# Designing an antibody Fv against a Corynebacterium DUF4258 domain-containing protein

The target is a DUF4258 domain-containing protein from Corynebacterium: MAEQGIGPDNSVNYIAKGNPSRPPNYVAGITPHAQKRMAERGVSREQVIDAVAAPDRYLWSSENNTWNVARGNLRIAINNNAWVVTVIKLR

The starting Fv, numbered sequentially along its heavy (H:) and light (L:) chains, is: VH: QVQLVQSGAEVKKPGSSVKVSCKASGGTFGLYAISWVRQAPGQGLEWMGGIVPFYEIINYAQKFQGRVTITADESTSTAYMELSSLRSEDTAVYYCARDIYDHLDLDGDINYRLGIWGQGTTVTVSS VL: QSALTQPASVSASPGQSITISCTGTSSDIGSYNSVSWYQQHPGKAPKLLIFDVSNRPSGVSHRFSGSKSGNTASLTISGLQAEDEADYYCSSNAGKNTLVFGTGTKVTVL

Predicted starting complex, target first:
């Protein structure tokens, strides 16, 4: 089980056993599910690419084997192969 | 080994507010729902509300809407519950509890599986 | 949102099986497969026994099992032991992103 690192700083970054210390900073692909979510929520590919390239913060999800990337009001799930698996737009 | 450690017992006067903290250690914070549950002496469990910090989603039980404020600080892995306009019937043990699973996609309802519990915080409201 | 209804108490002798009912409505138990069961010993925090109707977390005895039918969920404790004497609470989602607990059942081991 991957664990979120807990420390006193402003960062909520993960180090998981056998896992990179941070998410990919590029997008290799976007799953059909994520494309559907992007259309439903009015999120462009450029917004996703920019958020992945320069996240405000990120967390590892061991349940789903994905990184959760936050940028502004976007939350993006991306796996270690740099595929975006879902996109959430906060209000 | 995830642990939730709550702030200490409080004695409050009617009409005041209390803010209880719940610090998570040994595990992940931001992607898990944190709930607040209270139990008055000799009474059952009562869900007050919950938060998923990373998604900034906050939900309150209708009974407490307007009196309870639930917040979280991801940088310190700490959730907070503040209850205002205290009355004697608010005397209870207040628990925080964390879901056993994280949340990735939020189009569905949050499923509350409260598997990790704090030790409880006794709040006594008396004049 | 009303609390889910549980019997106030149930008692049995060691080695017997008991079943605790948890009755809600079509708006909670009837609509969601999110029933959980919690055990609480005096002075202690609750402990999760069952989630998602019938799943046991790691470390929970196979003597505990859960099910539901319609608007009623059930917790069965088989092979009753002295340490099972405790209060038991069910819970369910009761609408979008809300949770409700049952009224609680005191189990007495005779």

Every structure and binding effect here is computed, and none is measured.

## 1. H:Tyr55, H:Asp102 and H:Leu104

We begin by changing H:tyrosine 55 to phenylalanine, H:aspartate 102 to glutamate and H:leucine 104 to proline. Predicted affinity is much higher, and this candidate becomes the incumbent, our best design so far.

In CDR-H2, H:Phe55 trades a hydrogen bond to the target's Asn68 for packing against it (target residues carry no prefix). In CDR-H3, the longer H:Glu102 keeps its hydrogen bond to Ser61 and adds packing and a backbone hydrogen bond with Glu63. H:Pro104 gives up Asn64 and Ala77 and only grazes Ile88. The binder also shifts, so we cannot credit any single mutation.

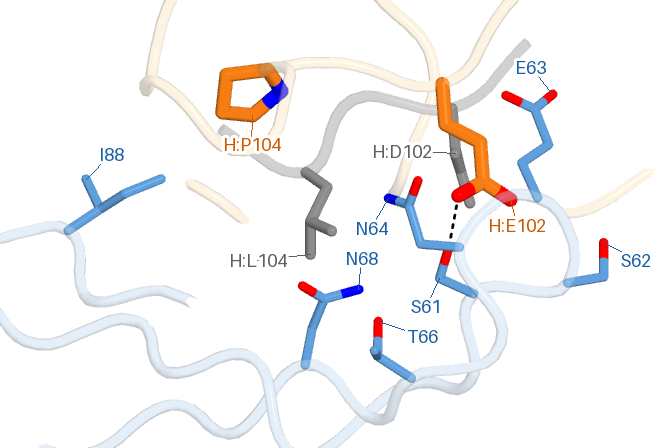
H:Asp102 to glutamate and H:Leu104 to proline near Ser61, Glu63, Asn64 and Ile88, with old side chains gray, new ones orange and target residues blue. The close-ups each come from a single predicted structure, whose polar contacts are dashed; a bond that most other predictions lack is treated as absent in the text.

## 2. H:Leu106

Now we take the incumbent and change H:leucine 106 to proline. This is predicted to impair binding.

The CDR-H3 leucine lies against Asn64 and Thr86, and its backbone forms hydrogen bonds with His33 and Thr86. Proline rests on Ile88 instead, and the binder moves, pulling H:Phe54 off Arg57 and Tyr58. Proline has no amide hydrogen and restricts the backbone, which may explain the lost bonds.

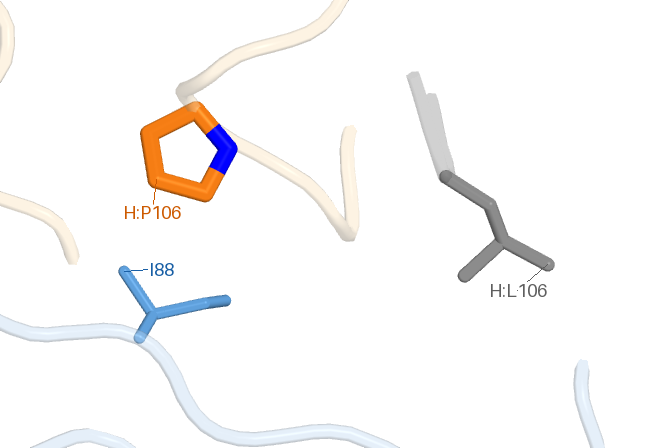
H:Leu106 to proline beside Ile88, with the old binder overlaid on the new pose.

## 3. H:Tyr101

What about H:tyrosine 101 to glutamate, also in CDR-H3? Predicted affinity falls sharply.

A ring that lies against Glu63 gives way to a negative charge beside that same acid, so repulsion is the likely cause. Further along the loop, H:Leu106 loses both backbone hydrogen bonds.

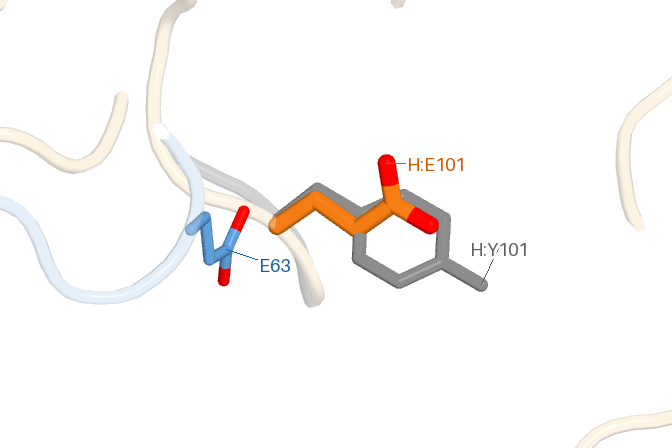
H:Tyr101 to glutamate beside Glu63, with the old binder overlaid on the new pose.

## 4. H:Leu106, L:Gly95 and L:Lys96

This candidate combines H:leucine 106 to proline with L:glycine 95 to aspartate and L:lysine 96 to aspartate. Together they are predicted to impair binding severely.

The proline again swaps its contacts for Ile88, and the binder shifts. Neither CDR-L3 position touches the target consistently, before or after, so their contacts don't explain why this fares worse than the proline alone.

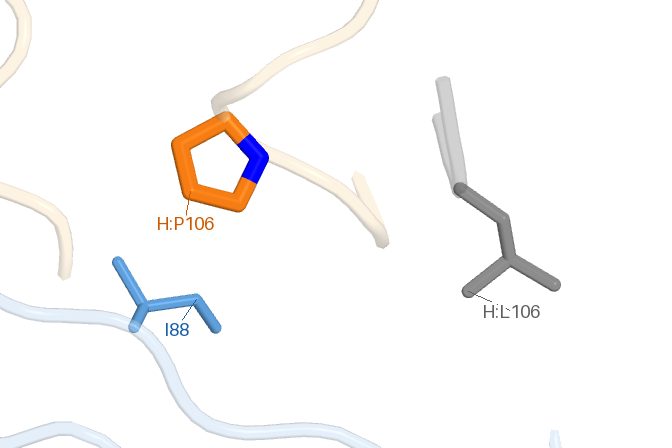
H:Leu106 to proline next to Ile88, the old binder superimposed on the new pose.

## 5. H:Leu106 and L:Lys96

Here we have just H:leucine 106 to proline and L:lysine 96 to aspartate. Predicted affinity is again far below the incumbent's.

The bonds to His33 and Thr86 disappear, and H:Phe55 slips off Asn68. Compared with candidate 2, the aspartate seems to add a cost in this setting, although it makes no lasting target contact.

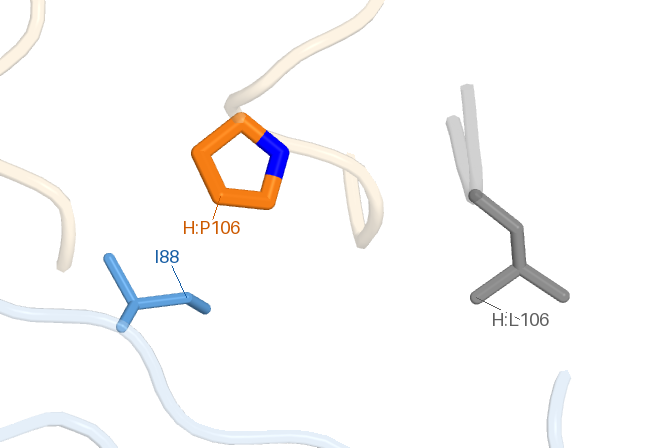
H:Leu106 to proline and the target's Ile88, with the old binder placed on the new pose.

## 6. H:Glu102 and H:Pro104

Next come H:glutamate 102 to threonine and H:proline 104 to arginine. The pair is predicted to impair binding greatly.

The shorter threonine hydrogen-bonds to Ser61 and Asn64 but loses Glu63, while the arginine merely brushes Asn64. Losing the reach of glutamate, the stiffness of proline, or both could be responsible.

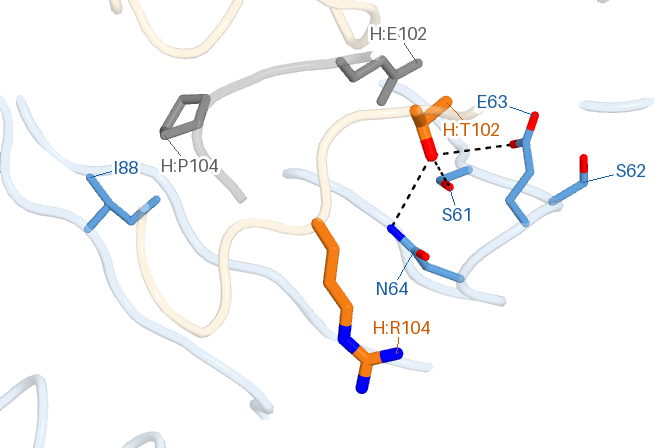
H:Glu102 to threonine and H:Pro104 to arginine near Ser61, Glu63, Asn64 and Ile88.

## 7. H:Glu102 and H:Leu106

With H:glutamate 102 to leucine and H:leucine 106 to histidine, predicted affinity is much lower.

No reliable pose emerges, so we cannot read new contacts. Leucine's side chain cannot hydrogen-bond to Ser61 as glutamate's does, but we cannot separate that from the change at H:106.

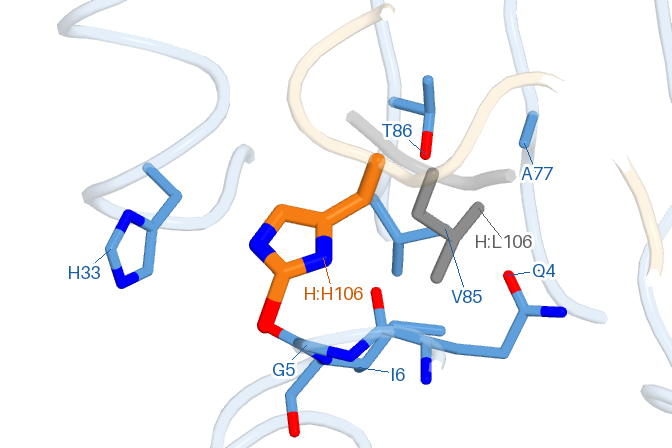
H:Leu106 to histidine, with His33, Val85 and Thr86 among the target residues drawn.

## 8. H:Glu102

On its own, H:glutamate 102 to tyrosine is predicted to impair binding.

Tyrosine still lies against Ser61, but its hydrogen bond goes to Asn68, and the Glu63 contacts vanish. H:Leu106 and H:Asp107 also lose hydrogen bonds to His33. We can infer that glutamate's contacts here outweigh the cost of sitting near another acid.

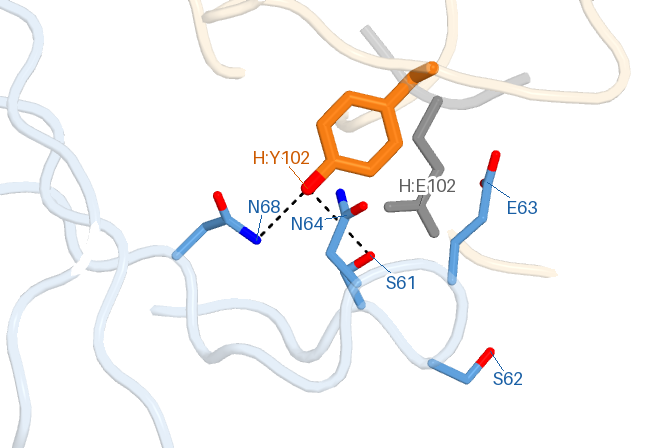
H:Glu102 to tyrosine near Ser61, Glu63 and Asn68.

## 9. H:Phe54

We turn to CDR-H2 and change H:phenylalanine 54 to proline. Predicted affinity drops steeply.

In the incumbent, this ring lies across Arg57, Tyr58, Leu59, Asn68, Ala70 and Arg75, mostly strand residues, and its backbone bonds to both arginines. The proline version has no trustworthy pose. Presumably its small ring cannot cover that surface, and it may also distort the loop.

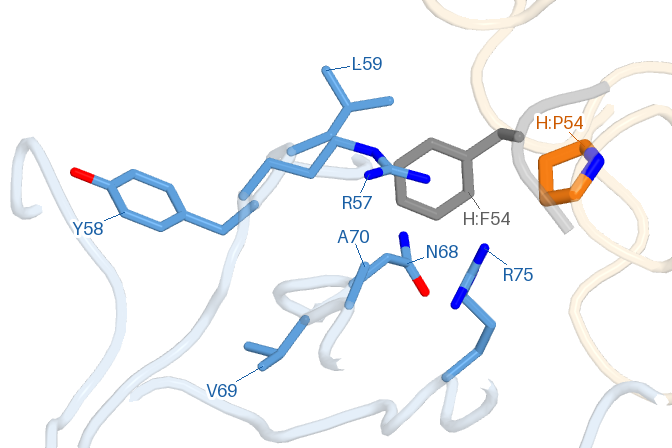
H:Phe54 to proline among Arg57, Tyr58, Leu59, Asn68, Ala70 and Arg75.

## 10. H:Ala33, L:Asn55 and L:Lys96

Consider H:alanine 33 to valine, L:asparagine 55 to lysine and L:lysine 96 to aspartate. This set is predicted to impair binding substantially.

These positions, in CDR-H1, CDR-L2 and CDR-L3, make no persistent target contact in either form. Yet H:Leu106 loses its bonds to His33 and Thr86. The effect may be indirect, and the contacts don't identify its source.

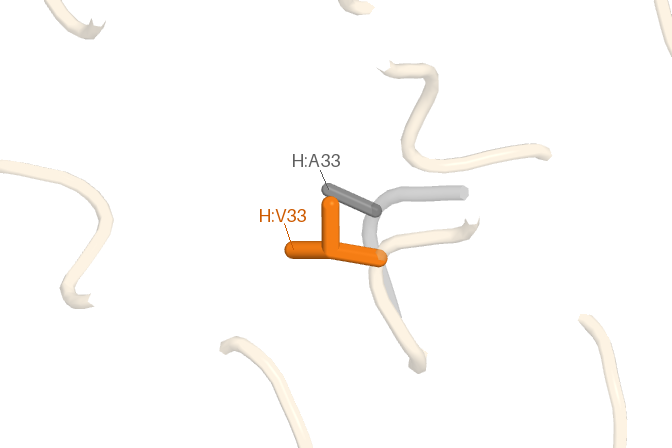
H:Ala33 to valine, with no target residue near enough to draw.

## 11. H:Tyr101, H:Glu102 and H:Gly115

Within CDR-H3, we change H:tyrosine 101 to glutamine, H:glutamate 102 to aspartate and H:glycine 115 to proline. Predicted affinity is lower.

Glutamine still rests on Glu63. Aspartate keeps the Ser61 bond and adds one to Asn64, but stops packing against Glu63. H:115 stays out of steady contact, while H:Phe54 loses its backbone bond to Arg57. Any of the three mutations could contribute.

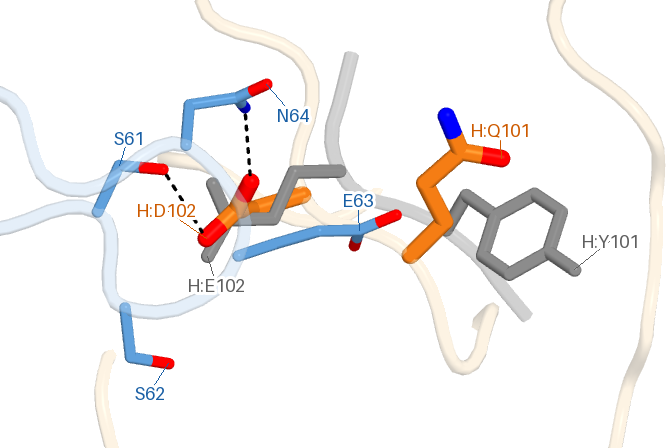
H:Glu102 to aspartate and H:Tyr101 to glutamine near Ser61, Glu63 and Asn64.

## 12. H:Ile57 and H:Glu102

Two conservative mutations follow, H:isoleucine 57 to valine and H:glutamate 102 to glutamine. They are predicted to impair binding by a wide margin.

Valine, one carbon shorter, loses the CDR-H2 contact with Leu90. Glutamine keeps glutamate's contacts and removes the like charge beside Glu63, which looks harmless locally. However, H:Phe54 and H:Leu106 each lose a backbone bond, and we cannot say which mutation is responsible.

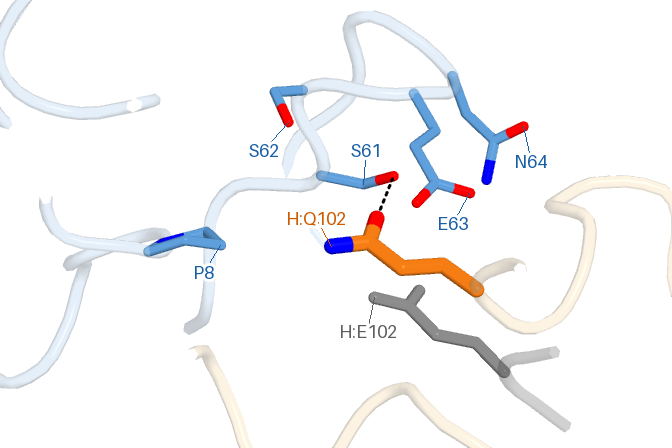
H:Glu102 to glutamine near Ser61, Ser62, Glu63 and Asn64.

## 13. H:His103

Now we change H:histidine 103 to phenylalanine. This is predicted to improve binding, and the candidate becomes the incumbent.

The CDR-H3 histidine has no stable target contact, whereas phenylalanine settles against Ile88. A nonpolar ring suits that aliphatic side chain, and burying the two together plausibly explains the gain. Other contacts rearrange: H:Tyr32 meets Glu63 as H:Tyr101 eases away, and the backbone bond to Arg75 passes from H:Phe54 to H:Phe55.

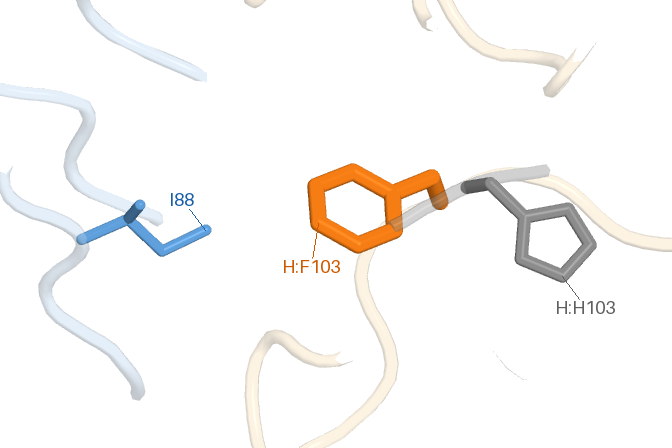
H:His103 to phenylalanine beside Ile88.

## 14. H:Gly30, H:Phe54 and H:Gly108

On this new incumbent, we try H:glycine 30 to leucine, H:phenylalanine 54 to leucine and H:glycine 108 to serine. Predicted affinity is far lower.

There is no dependable pose to inspect. Beforehand, H:Gly30 in CDR-H1 skims Leu59, and H:Gly108 in CDR-H3 skims Thr86 and Ile88. Side chains might crowd those spots, or leucine might be a poor substitute for the broad ring at H:54.

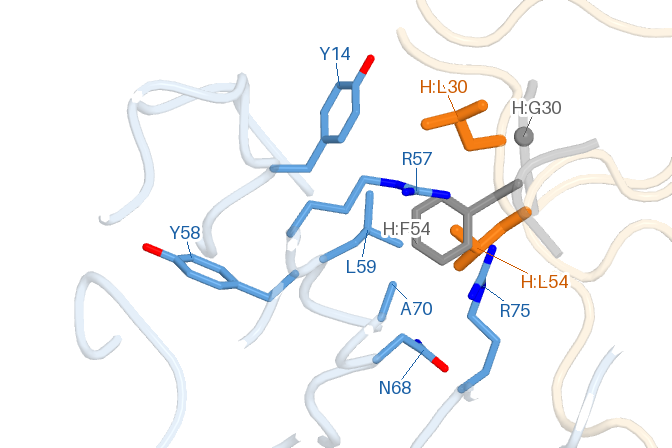
H:Phe54 to leucine and H:Gly30 to leucine near Arg57, Tyr58, Leu59 and Asn68.

## 15. H:Tyr101 and L:Lys96

This candidate pairs H:tyrosine 101 to arginine with L:lysine 96 to aspartate. Predicted affinity is higher, so both mutations pass into the incumbent.

Arginine, like the tyrosine in the previous incumbent, only brushes Glu63, but its charge may suit that acid, which fits the penalty for glutamate here. L:Lys96 now sits near Arg41, and aspartate removes that like-charge pairing without making a steady contact. Both explanations are inferences, and the same aspartate appears in three earlier losing candidates.

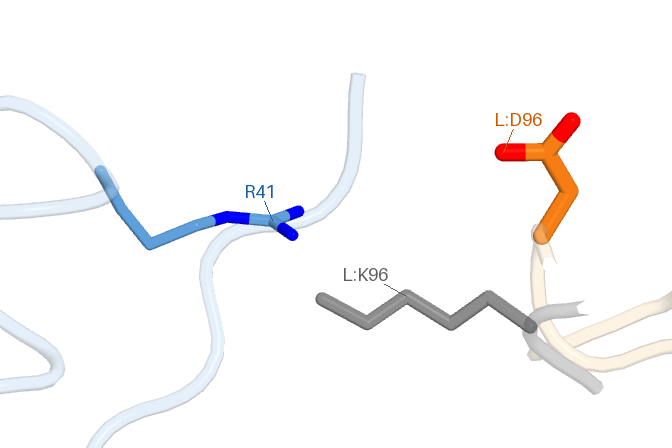
L:Lys96 to aspartate, shown with Arg41.

## 16. H:Leu31, H:Phe55 and H:Ile100

We change H:leucine 31 to threonine, H:phenylalanine 55 to tryptophan and H:isoleucine 100 to leucine. The combination is predicted to impair binding heavily, and the incumbent stays.

In CDR-H1, threonine keeps Leu59 but loses Ser61. Tryptophan adds a hydrogen bond to Asn68 and contact with Ile76, while H:100 grazes Glu63 either way. Meanwhile, H:Ile57 leaves Leu90 and H:Glu102 loses a bond to the Ser62 backbone. Extra contacts at one position need not help the whole interface.

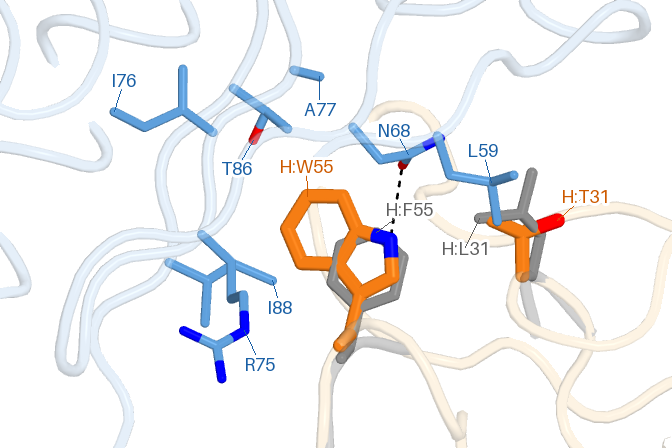
H:Phe55 to tryptophan and H:Leu31 to threonine near Leu59, Asn68, Arg75, Ile76 and Ile88.

## What the predictions favor

The best design is candidate 15: VH: QVQLVQSGAEVKKPGSSVKVSCKASGGTFGLYAISWVRQAPGQGLEWMGGIVPFFEIINYAQKFQGRVTITADESTSTAYMELSSLRSEDTAVYYCARDIREFPDLDGDINYRLGIWGQGTTVTVSS VL: QSALTQPASVSASPGQSITISCTGTSSDIGSYNSVSWYQQHPGKAPKLLIFDVSNRPSGVSHRFSGSKSGNTASLTISGLQAEDEADYYCSSNAGDNTLVFGTGTKVTVL

It carries H:Phe55, H:Arg101, H:Glu102, H:Phe103, H:Pro104 and L:Asp96. Its predicted affinity is much higher than the starting design's, and its interface is modelled with confidence.

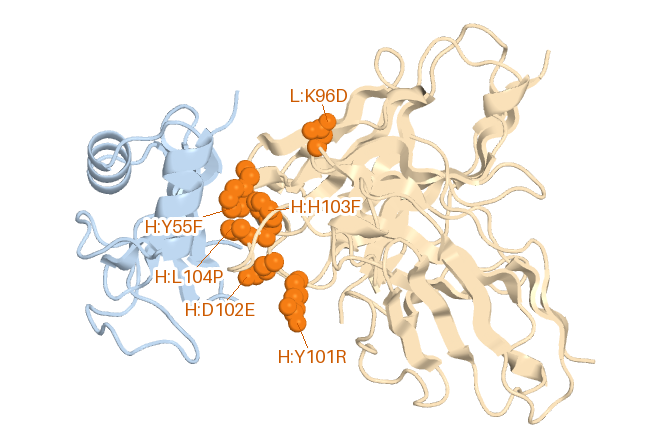
The whole final complex, with the target pale blue, the binder pale orange and side chains that differ from the start as orange spheres.

The predictions favor heavy-chain nonpolar side chains laid across the target's strands. H:Phe54 covers Arg57 to Leu59, Asn68 and Ala70, while H:Phe55 and H:Phe103 share Ile88. At the edges, H:Leu31 meets Leu59 and H:Ile57 meets Leu90.

Polar contacts surround this patch. H:Glu56 forms salt bridges with Arg57 and Arg75, and H:Tyr32 hydrogen-bonds to Glu63. H:Glu102 bonds to the stretch from Ser61 to Glu63, and no candidate that replaces it wins. The backbones of H:Pro104 and H:Leu106 bond to Asn64 and His33, respectively. Arginine at H:101 with aspartate at L:96 is favored as a pair.

The predictions argue against proline at H:54 or H:106, glutamate at H:101 and tyrosine at H:102. They also favor caution with mutations away from the interface, which can come with lost CDR-H3 backbone bonds even when they touch nothing on the target.